# Editing a minibinder against a Palleronia DUF2267 protein

The target was a DUF2267 domain-containing protein from Palleronia.

Target sequence: MSDLGLSMIDDTVNETNNWLNTLGQDLGLNHQHAYHTLRAGLHTVRDRLTVDEASALGAQLPHLVRGIYYENWRPADTPVTTRSTSQYCEELGAHLVDAHDPDPEAAARAIFRLLKGKLGSGIMQKIRESLPKDVAEDLYDTA

Starting binder sequence: MSEEELKREARRQMPVVFRQLVEMVKSDDPEIRKAGKENIIKLFKEYPELEEEFVRMVEEDKKQ

Backbone model:
């Protein structure tokens, strides 16, 4: 139990550290603010996907990031209706209220850039197709 | 966040993942149940050692 559990923890710590470094470098954030931004960004994407799509994305995440991603997820209440890019950014920005938090549009693009860089093209194609059209064109495609 | 803080957070998130998947498998919605079952299969394929921990957590939940 102990050695096998330690390997899984070491793996996900290394992977998550890499994710936080990438996001923090992109947005000029320390790890704690990158962690907060990651949570907000992942929850915003997650809630605009069908249960099947959100589950498929979650299965591709490092274990720690997957835990963050699953926090407060209510699949029965998804997908959340988002009709415009400005609405998407407003909803993401509701979680980014501290002076050190990034601009919501920049955060949204950085999250899509992060996911594109860390995940396979197959899952990312599915994600793009499931996003509201304006969000995909304005934020995902320009990321 | 230090390596030690990330290790602590990773251990804290293990039951979060497990509880989410259990709740999905218990759902009245067949699409949510299917997604939960597929996720559990993938998780144990990647980390077979987690199956015993998952079973223990499920059994403890039944006692409450």
């Amino acid at each position: 139990m102990s050695d096998l559990g330690l390997s899984m923890i070491d793996d996900t710590v290394n992977e998550t550290n890499n994710w936080l470094n990438t996001l923090g470098q992109d947005l000029g954030l320390n790890h704690q603010h990158a962690y907060h931004t990651l949570r907000a960004g992942l929850h915003t994407v997650r809630d605009r996907l069908t249960v099947d799509e959100a589950s498929a994305l979650g299965a591709q995440l490092p274990h720690l990031v997957r835990g963050i991603y699953y926090e407060n997820w209510r699949p029965a209440d998804t997908p959340v209706t988002t009709r415009s890019t400005s609405q998407y950014c407003e909803e993401l920005g509701a979680h980014l209220v501290d002076a050190h938090d990034p601009d919501p549009e920049a955060a949204a693009r950085a999250i899509f850039r992060l996911l594109k860089g860390k995940l396979g093209s197959g899952i990312m194609q599915k994600i793009r197709e499931s996003l509201p059209k304006d969000v995909a064109e304005d934020l995902y495609d320009t990321a | 966040m230090s390596e030690e803080e990330l290790k602590r957070e990773a251990r804290r998130q293990m039951p979060v993942v497990f509880r989410q998947l259990v709740e999905m498998v218990k759902s009245d919605d067949p699409e949510i149940r299917k997604a939960g079952k597929e996720n559990i299969i993938k998780l144990f394929k990647e980390y077979p050692e987690l199956e015993e921990e998952f079973v223990r957590m499920v059994e403890e939940d039944k006692k409450q």

All structures were predicted, and each edit's effect on binding was computed from those models rather than measured.

## Mutant 1

Glu52→Arg left computed binding about the same, and the starting design was retained. Neither side chain at this position in the binder's third helix made steady contact with the target, which probably explains why reversing the charge mattered so little.

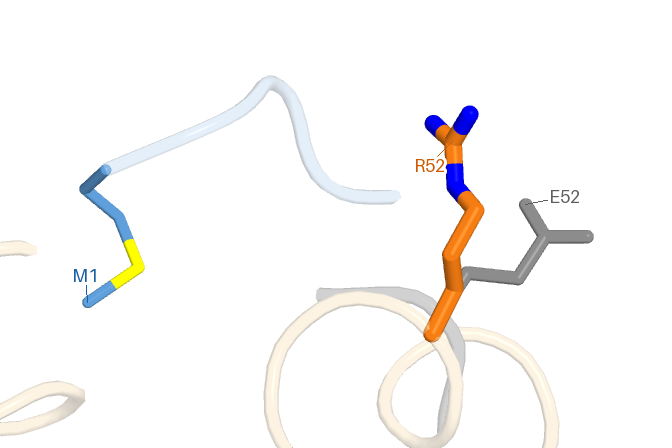
Glu52→Arg is shown with the old side chain in gray, the new one in orange and target Met1 in blue. Throughout, dashed lines are the polar contacts of just the one model drawn; some don't hold up in repeat predictions, and the text doesn't count them.

## Mutant 2

Ala10→Met sent computed binding sharply down and was dropped. The alanine, in the binder's first helix, had rested against target Ile9 and Leu64. Methionine also reached target Thr12 and His63, but binder Met14 and Val17 both lost His63, and Val17 lost target Arg66. The longer side chain probably crowded a closely fitting spot and displaced the next turns of the helix.

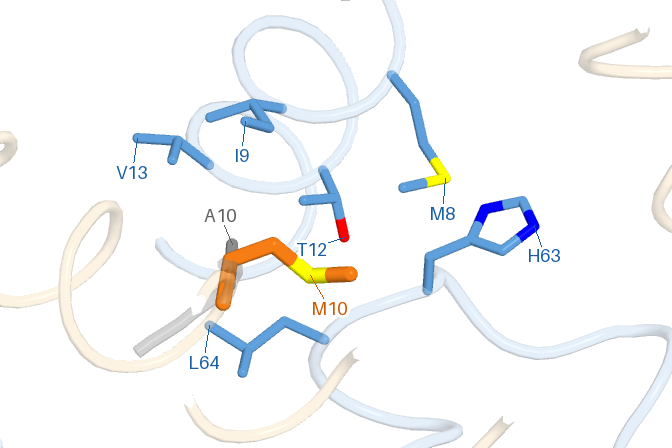
Ala10→Met is shown with target Ile9, Thr12, His63 and Leu64.

## Mutant 3

Leu21→Tyr/Lys42→Asp/Tyr47→Asp ranked about level with the starting design and was not kept. Binder Tyr21 lay against target Tyr70, as leucine had, and position 42 lost only a glancing contact with target Ala59. In a binder loop, position 47 traded packing against target Met8 for a hydrogen bond to target His63. The gains and losses may have cancelled.

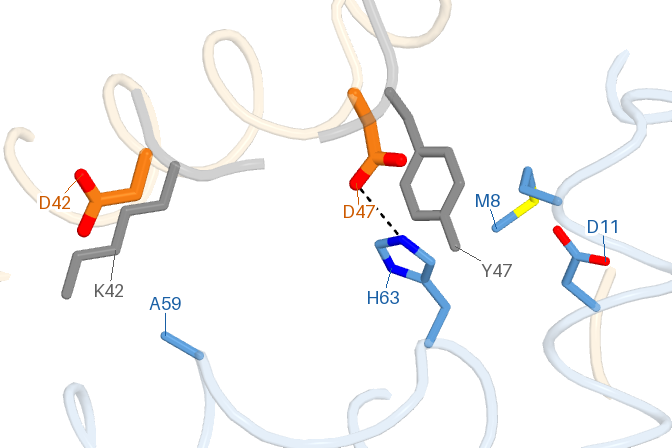
Tyr47→Asp/Lys42→Asp is shown with target Met8, Asp11, Ala59 and His63.

## Mutant 4

Lys7→Arg/Gln13→Lys ranked higher and became the best design so far. In the first helix, Arg7 preserved lysine's contacts with target Ile9 and Val13 and its salt bridge to target Asp10. Binder Gln13 had touched target Gly67 and hydrogen-bonded to target Glu71. Lys13 formed a salt bridge with that glutamate and lay along target Leu64, Gly67 and Ile68.

Lysine's hydrocarbon stem and charged tip suit a nonpolar patch with an acidic edge. That offered a plausible explanation, although neither edit was tested alone.

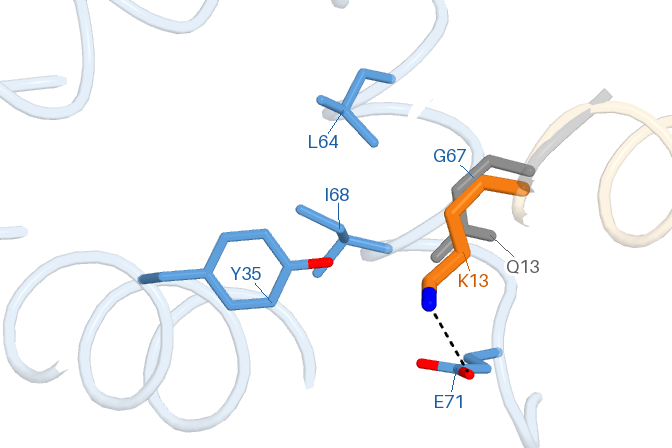
Gln13→Lys is shown with target Tyr35, Leu64, Gly67, Ile68 and Glu71.

## Mutant 5

With Met14→Phe/Val16→Met/Tyr47→Arg, computed binding went down, and the edits were discarded. Binder Phe14 kept target Met8 and His63 but lost target Met1, while Met16 gave up valine's contact with target Tyr70. Binder Arg47 added a salt bridge to target Asp11, which apparently did not make up for the packing lost along the first helix.

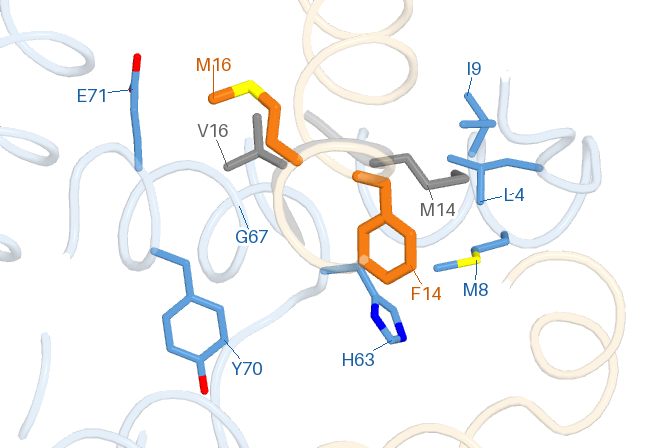
Met14→Phe/Val16→Met is shown with target Met8, His63, Tyr70 and Glu71.

## Mutant 6

Val16→Ala/Gln20→Leu ranked far lower and was set aside. Binder Val16 had touched target Tyr70 and Glu71, and Gln20 had lain against target Tyr70 and Trp73. The mutant could not be placed reliably on the target, so its contacts were unknown. Either the smaller side chain at 16 or the loss of the amide at 20 could have contributed.

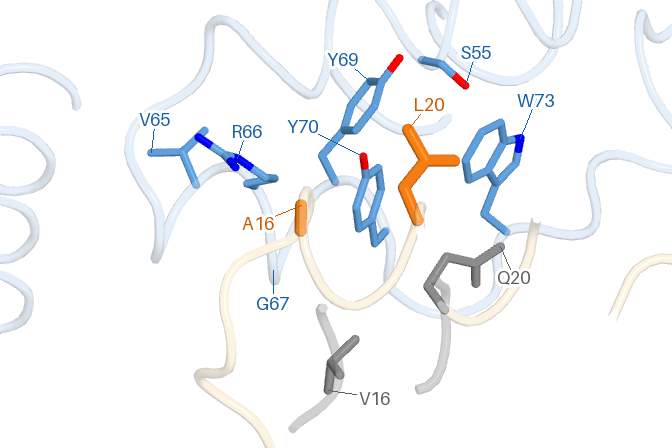
Val16→Ala/Gln20→Leu is overlaid on the earlier design's pose, with target Arg66, Gly67, Tyr70 and Trp73.

## Mutant 7

Computed binding fell steeply with Leu6→Gly/Gln20→Ile, and neither edit was kept. The prediction gave no dependable arrangement of the complex. Glycine removed the side chain that had met target Val13 and Asn17, and it also tends to destabilize helices. Its effect could not be separated from that of replacing binder Gln20 beside the target's aromatic rings.

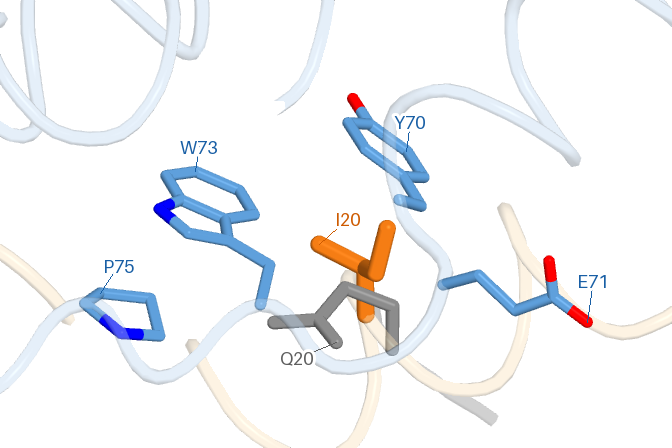
Gln20→Ile is overlaid on the earlier design's pose, with target Tyr70, Glu71, Trp73 and Pro75.

## Mutant 8

Gln20→Ile alone ranked far below the best design so far and was dropped. This single edit was enough to leave the binder's placement uncertain. Although target Tyr70 and Trp73 offer hydrophobic surface, a branched, nonpolar side chain apparently fitted there much less well than the flexible, polar glutamine.

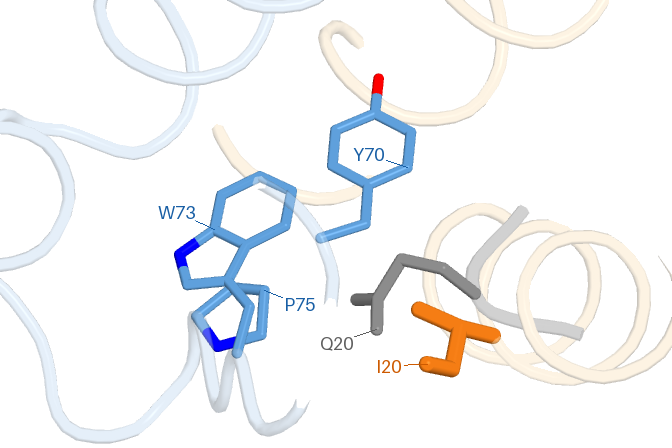
Gln20→Ile is overlaid on the earlier design's pose, with target Tyr70, Trp73 and Pro75.

## Mutant 9

Gln20→Tyr brought computed binding far down, so glutamine stayed. The tyrosine still met target Tyr70 and Trp73 and added hydrogen bonds to the backbone of target Asn72 and Trp73. Elsewhere, binder Glu46 lost its salt bridge to target Arg66, and binder Val16 and Ile32 lost target Glu71 and Ala76, respectively. Accommodating the ring may have shifted the binder at the expense of the wider interface.

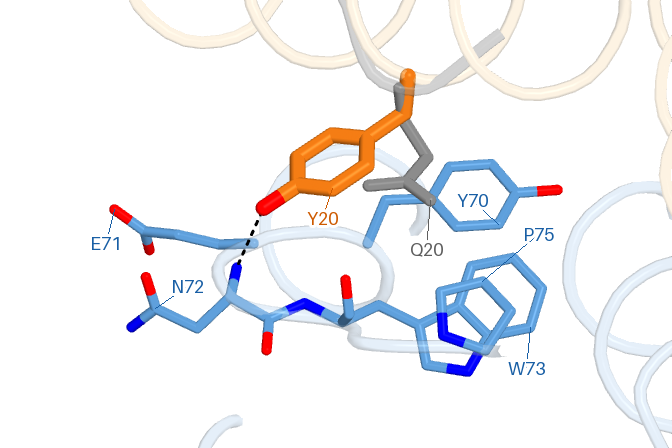
Gln20→Tyr is shown with target Tyr70, Asn72 and Trp73.

## Mutant 10

Glu9→Arg/Phe18→Ile/Leu50→Phe ranked much lower and was discarded. No trustworthy complex emerged, leaving the cause open. Binder Glu9 had hydrogen-bonded to target Tyr35 and touched target Leu64, a role that a longer, positive side chain might not fill. Binder Leu50 had met target Met8, while Phe18 had no steady target contact and may have supported the binder's own fold.

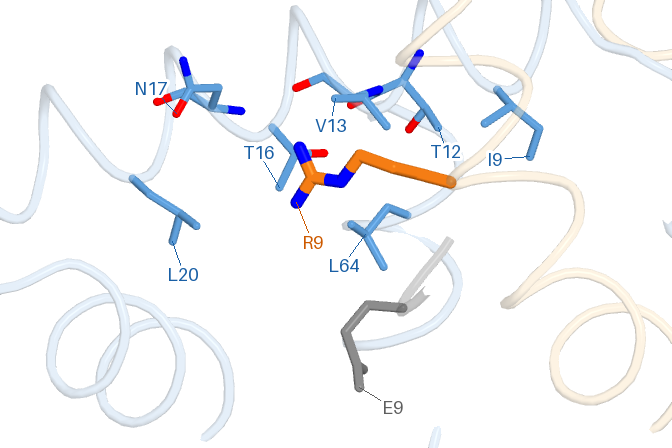
Glu9→Arg is overlaid on the earlier design's pose, with target Val13, Thr16, Asn17 and Leu64.

## Mutant 11

Glu3→Gln/Arg7→Ile/Glu53→Leu made little difference to computed binding and was not carried forward. Binder position 3 still only grazed target Val13, and position 53 still met target Met1. Binder Ile7 kept target Ile9 but lost Val13 and the salt bridge to Asp10. That bridge therefore seemed dispensable, at least in this combination.

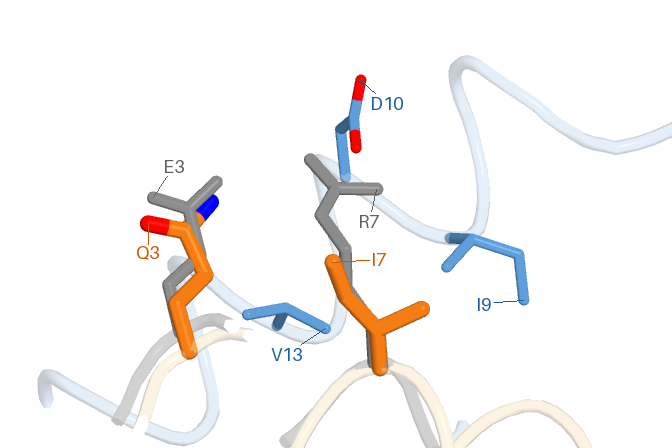
Glu3→Gln/Arg7→Ile is shown with target Ile9, Asp10 and Val13.

## Mutant 12

Leu6→Met/Arg7→Leu/Leu21→Tyr ranked far lower and was dropped. Binder Met6 kept target Val13 but exchanged Asn17 for Thr16, and Leu7 lost target Ile9 and Asp10. Nearby, binder Met1 came away from target His31, and Ala10 from target Leu64. Binder Tyr21 gained a hydrogen bond to target Arg66, but the loosening at the start of the first helix probably outweighed it.

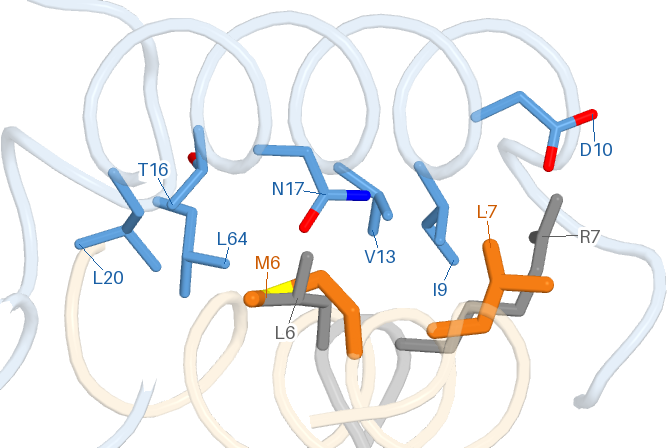
Leu6→Met/Arg7→Leu is shown with target Ile9, Asp10, Val13, Thr16 and Asn17.

## Mutant 13

Met14→Thr raised computed binding, and this mutant became the best design so far. The methionine had spread over target Met1, Met8 and His63. Threonine touched only His63 but also hydrogen-bonded to it, and binder Tyr47 gained contact with the same histidine. A compact polar partner seemed to suit this imidazole ring better than a large hydrophobic one.

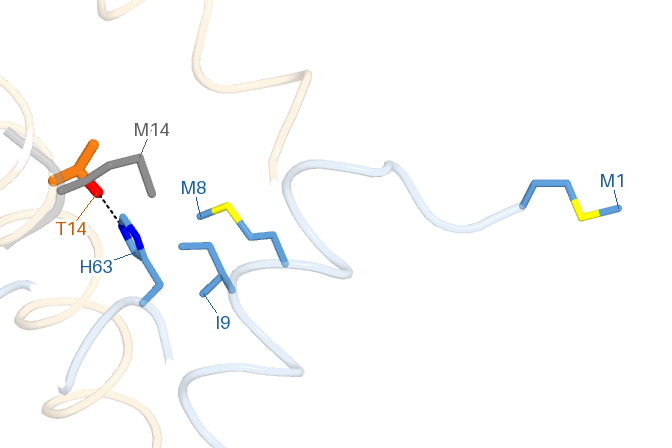
Met14→Thr is shown with target Met1, Met8, Ile9 and His63.

## Mutant 14

Val16→Lys ranked lower, and valine was retained. It had packed against target Tyr70 and Glu71, whereas lysine only brushed Glu71 and formed no salt bridge. Binder Thr14 also lost its packing against target His63. Placing a positive charge near an acid appeared to be a poor substitute for valine's close nonpolar fit.

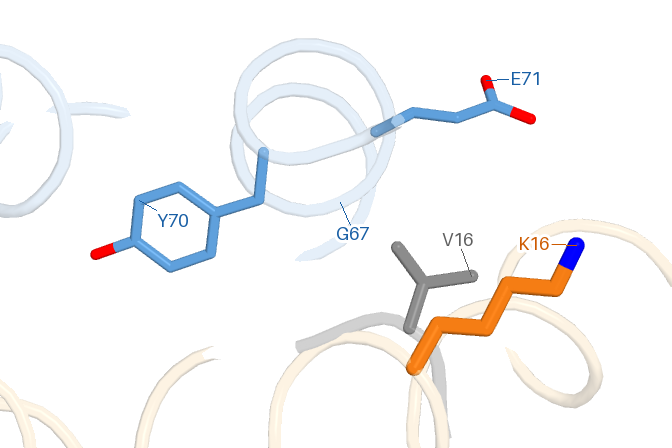
Val16→Lys is shown with target Gly67, Tyr70 and Glu71.

## Mutant 15

Lys13→Ile/Leu21→Tyr/Leu43→Asp drove computed binding far down and was discarded. Binder Ile13 touched target Leu64, Gly67 and Glu71 but no longer Ile68. Tyr21 and, from the second helix, Asp43 engaged target Arg66 through a hydrogen bond and a salt bridge, respectively. Meanwhile, binder positions 17 and 21 both lost target Tyr70, and Ala10 lost target Leu64. The new polar links apparently could not replace that packing.

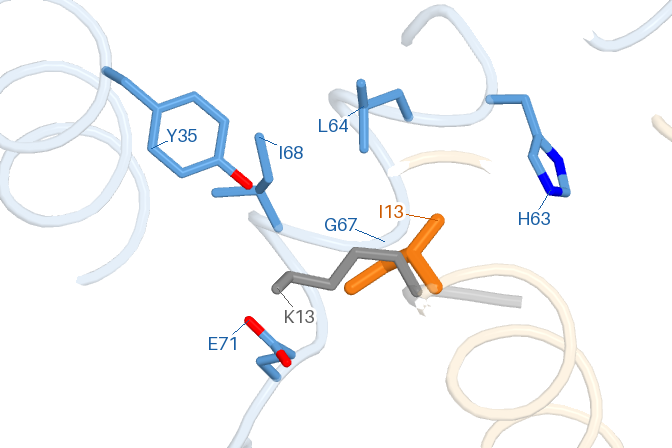
Lys13→Ile is shown with target Leu64, Gly67, Ile68 and Glu71.

## Mutant 16

After Lys34→Arg/Met57→Val, the ranking was essentially unchanged, and the edits were not kept. In the binder's second helix, Arg34 formed a salt bridge to target Asp52, where lysine had made no steady contact. Position 57 had no lasting target contact with either side chain. Exposed salt bridges compete with water and often add little, which may have applied here.

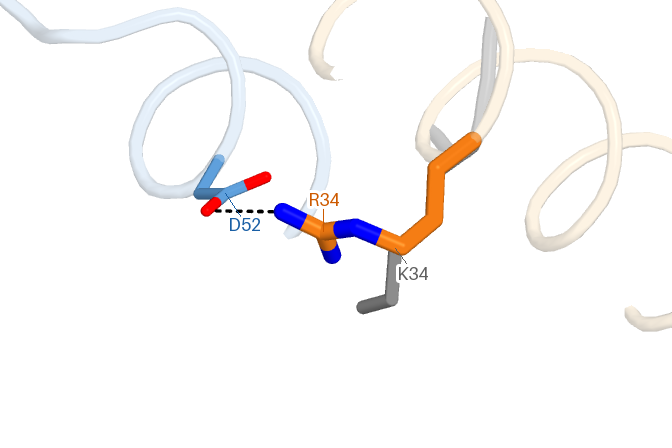
Lys34→Arg is shown with target Asp52.

## Mutant 17

Leu21→Ile/Met24→Trp ranked far lower and was set aside. Late in the binder's first helix, Leu21 had rested on target Tyr70, and Met24 on target Trp73 and Pro75. The mutant's position on the target was too uncertain to yield contacts. Tryptophan's bulk or isoleucine's branching near the backbone may have spoiled the fit.

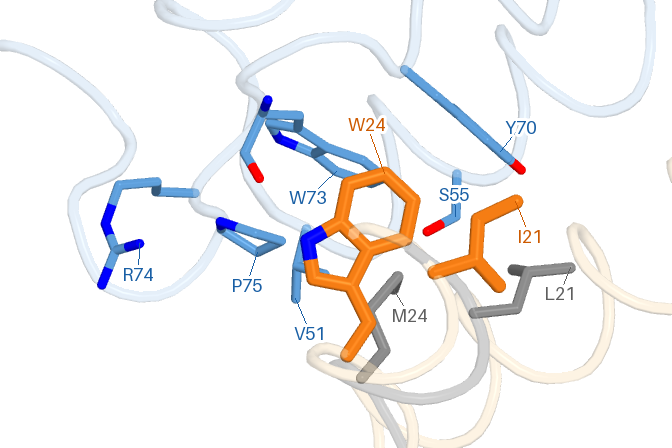
Leu21→Ile/Met24→Trp is overlaid on the earlier design's pose, with target Tyr70, Trp73 and Pro75.

## Mutant 18

With Pro15→Ala/Val22→Leu/Asn39→Gln, computed binding went up, making this the best design so far. In the second helix, position 39 exchanged a hydrogen bond to target Tyr70 for packing against target Ser55. Binder positions 15 and 22 had no steady target contact before or after, so the contacts did not clearly explain the gain. Alanine and leucine favor helices more than proline and valine do and may have steadied the first helix, but no edit was isolated.

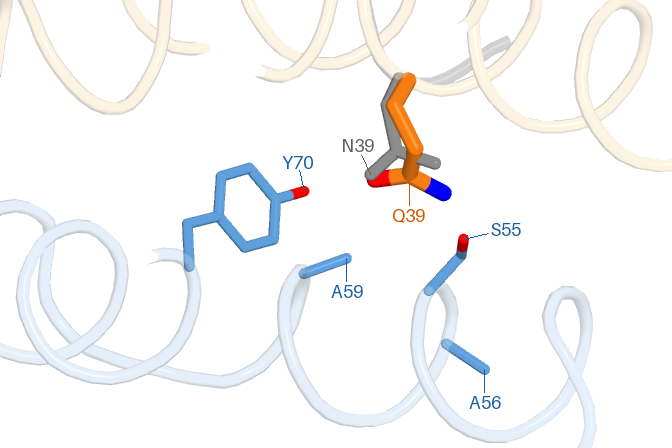
Asn39→Gln is shown with target Ser55, Ala56, Ala59 and Tyr70.

## Mutant 19

Thr14→Ala/Gln20→Leu lowered computed binding greatly and was dropped. Binder Thr14 had hydrogen-bonded to target His63, and Gln20 by this stage to the backbone of target Trp73. Neither new side chain can form such bonds, which may be why the prediction settled on no reliable complex.

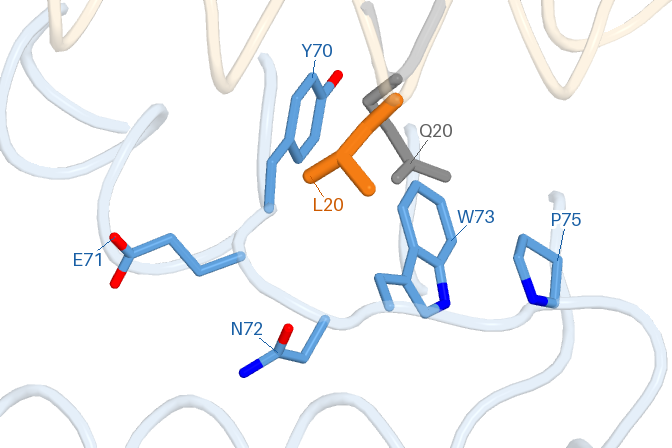
Gln20→Leu is overlaid on the earlier design's pose, with target Tyr70, Asn72 and Trp73.

## The final design

Mutant 18 was the best overall and ranked far higher than the start, with a confidently predicted interface. It carried Lys7→Arg/Gln13→Lys/Met14→Thr/Pro15→Ala/Val22→Leu/Asn39→Gln.

Final binder sequence: MSEEELRREARRKTAVVFRQLLEMVKSDDPEIRKAGKEQIIKLFKEYPELEEEFVRMVEEDKKQ

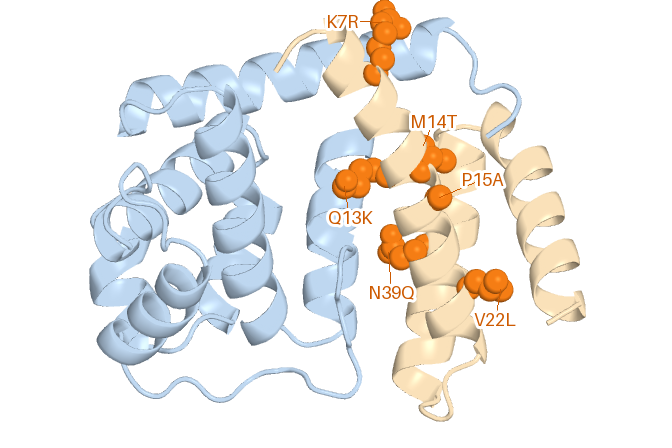
The final complex is shown with the target in pale blue, the binder in pale orange and the side chains that differ from the start as orange spheres.

## What the predictions favored

The binder's first helix carried most of the modelled interface. Near its start, the favored design had Leu6 against target Val13, Glu9 hydrogen-bonded to target Tyr35, and a small Ala10 against target Ile9 and Leu64. In the middle, it had a long, positive Lys13 reaching target Glu71 and a compact, polar Thr14 bonded to target His63.

Further along, the predictions favored nonpolar Val16, Val17 and Leu21 around target Tyr70, with Met24 against target Trp73 and Pro75. The clearest preference was for glutamine at binder position 20, since every mutant that replaced it ranked far lower, including two single edits. Outside this helix, binder Ile32 covered target Val51 and Pro75, Glu46 paired with target Arg66, and Tyr47 and Leu50 met target Met8.

The predictions argued against bulk at binder position 10, aliphatic or aromatic replacements at 20, and lysine at 16. Extra salt bridges and hydrogen bonds generally brought no computed benefit when the first helix lost packing on target His63, Leu64 or Tyr70.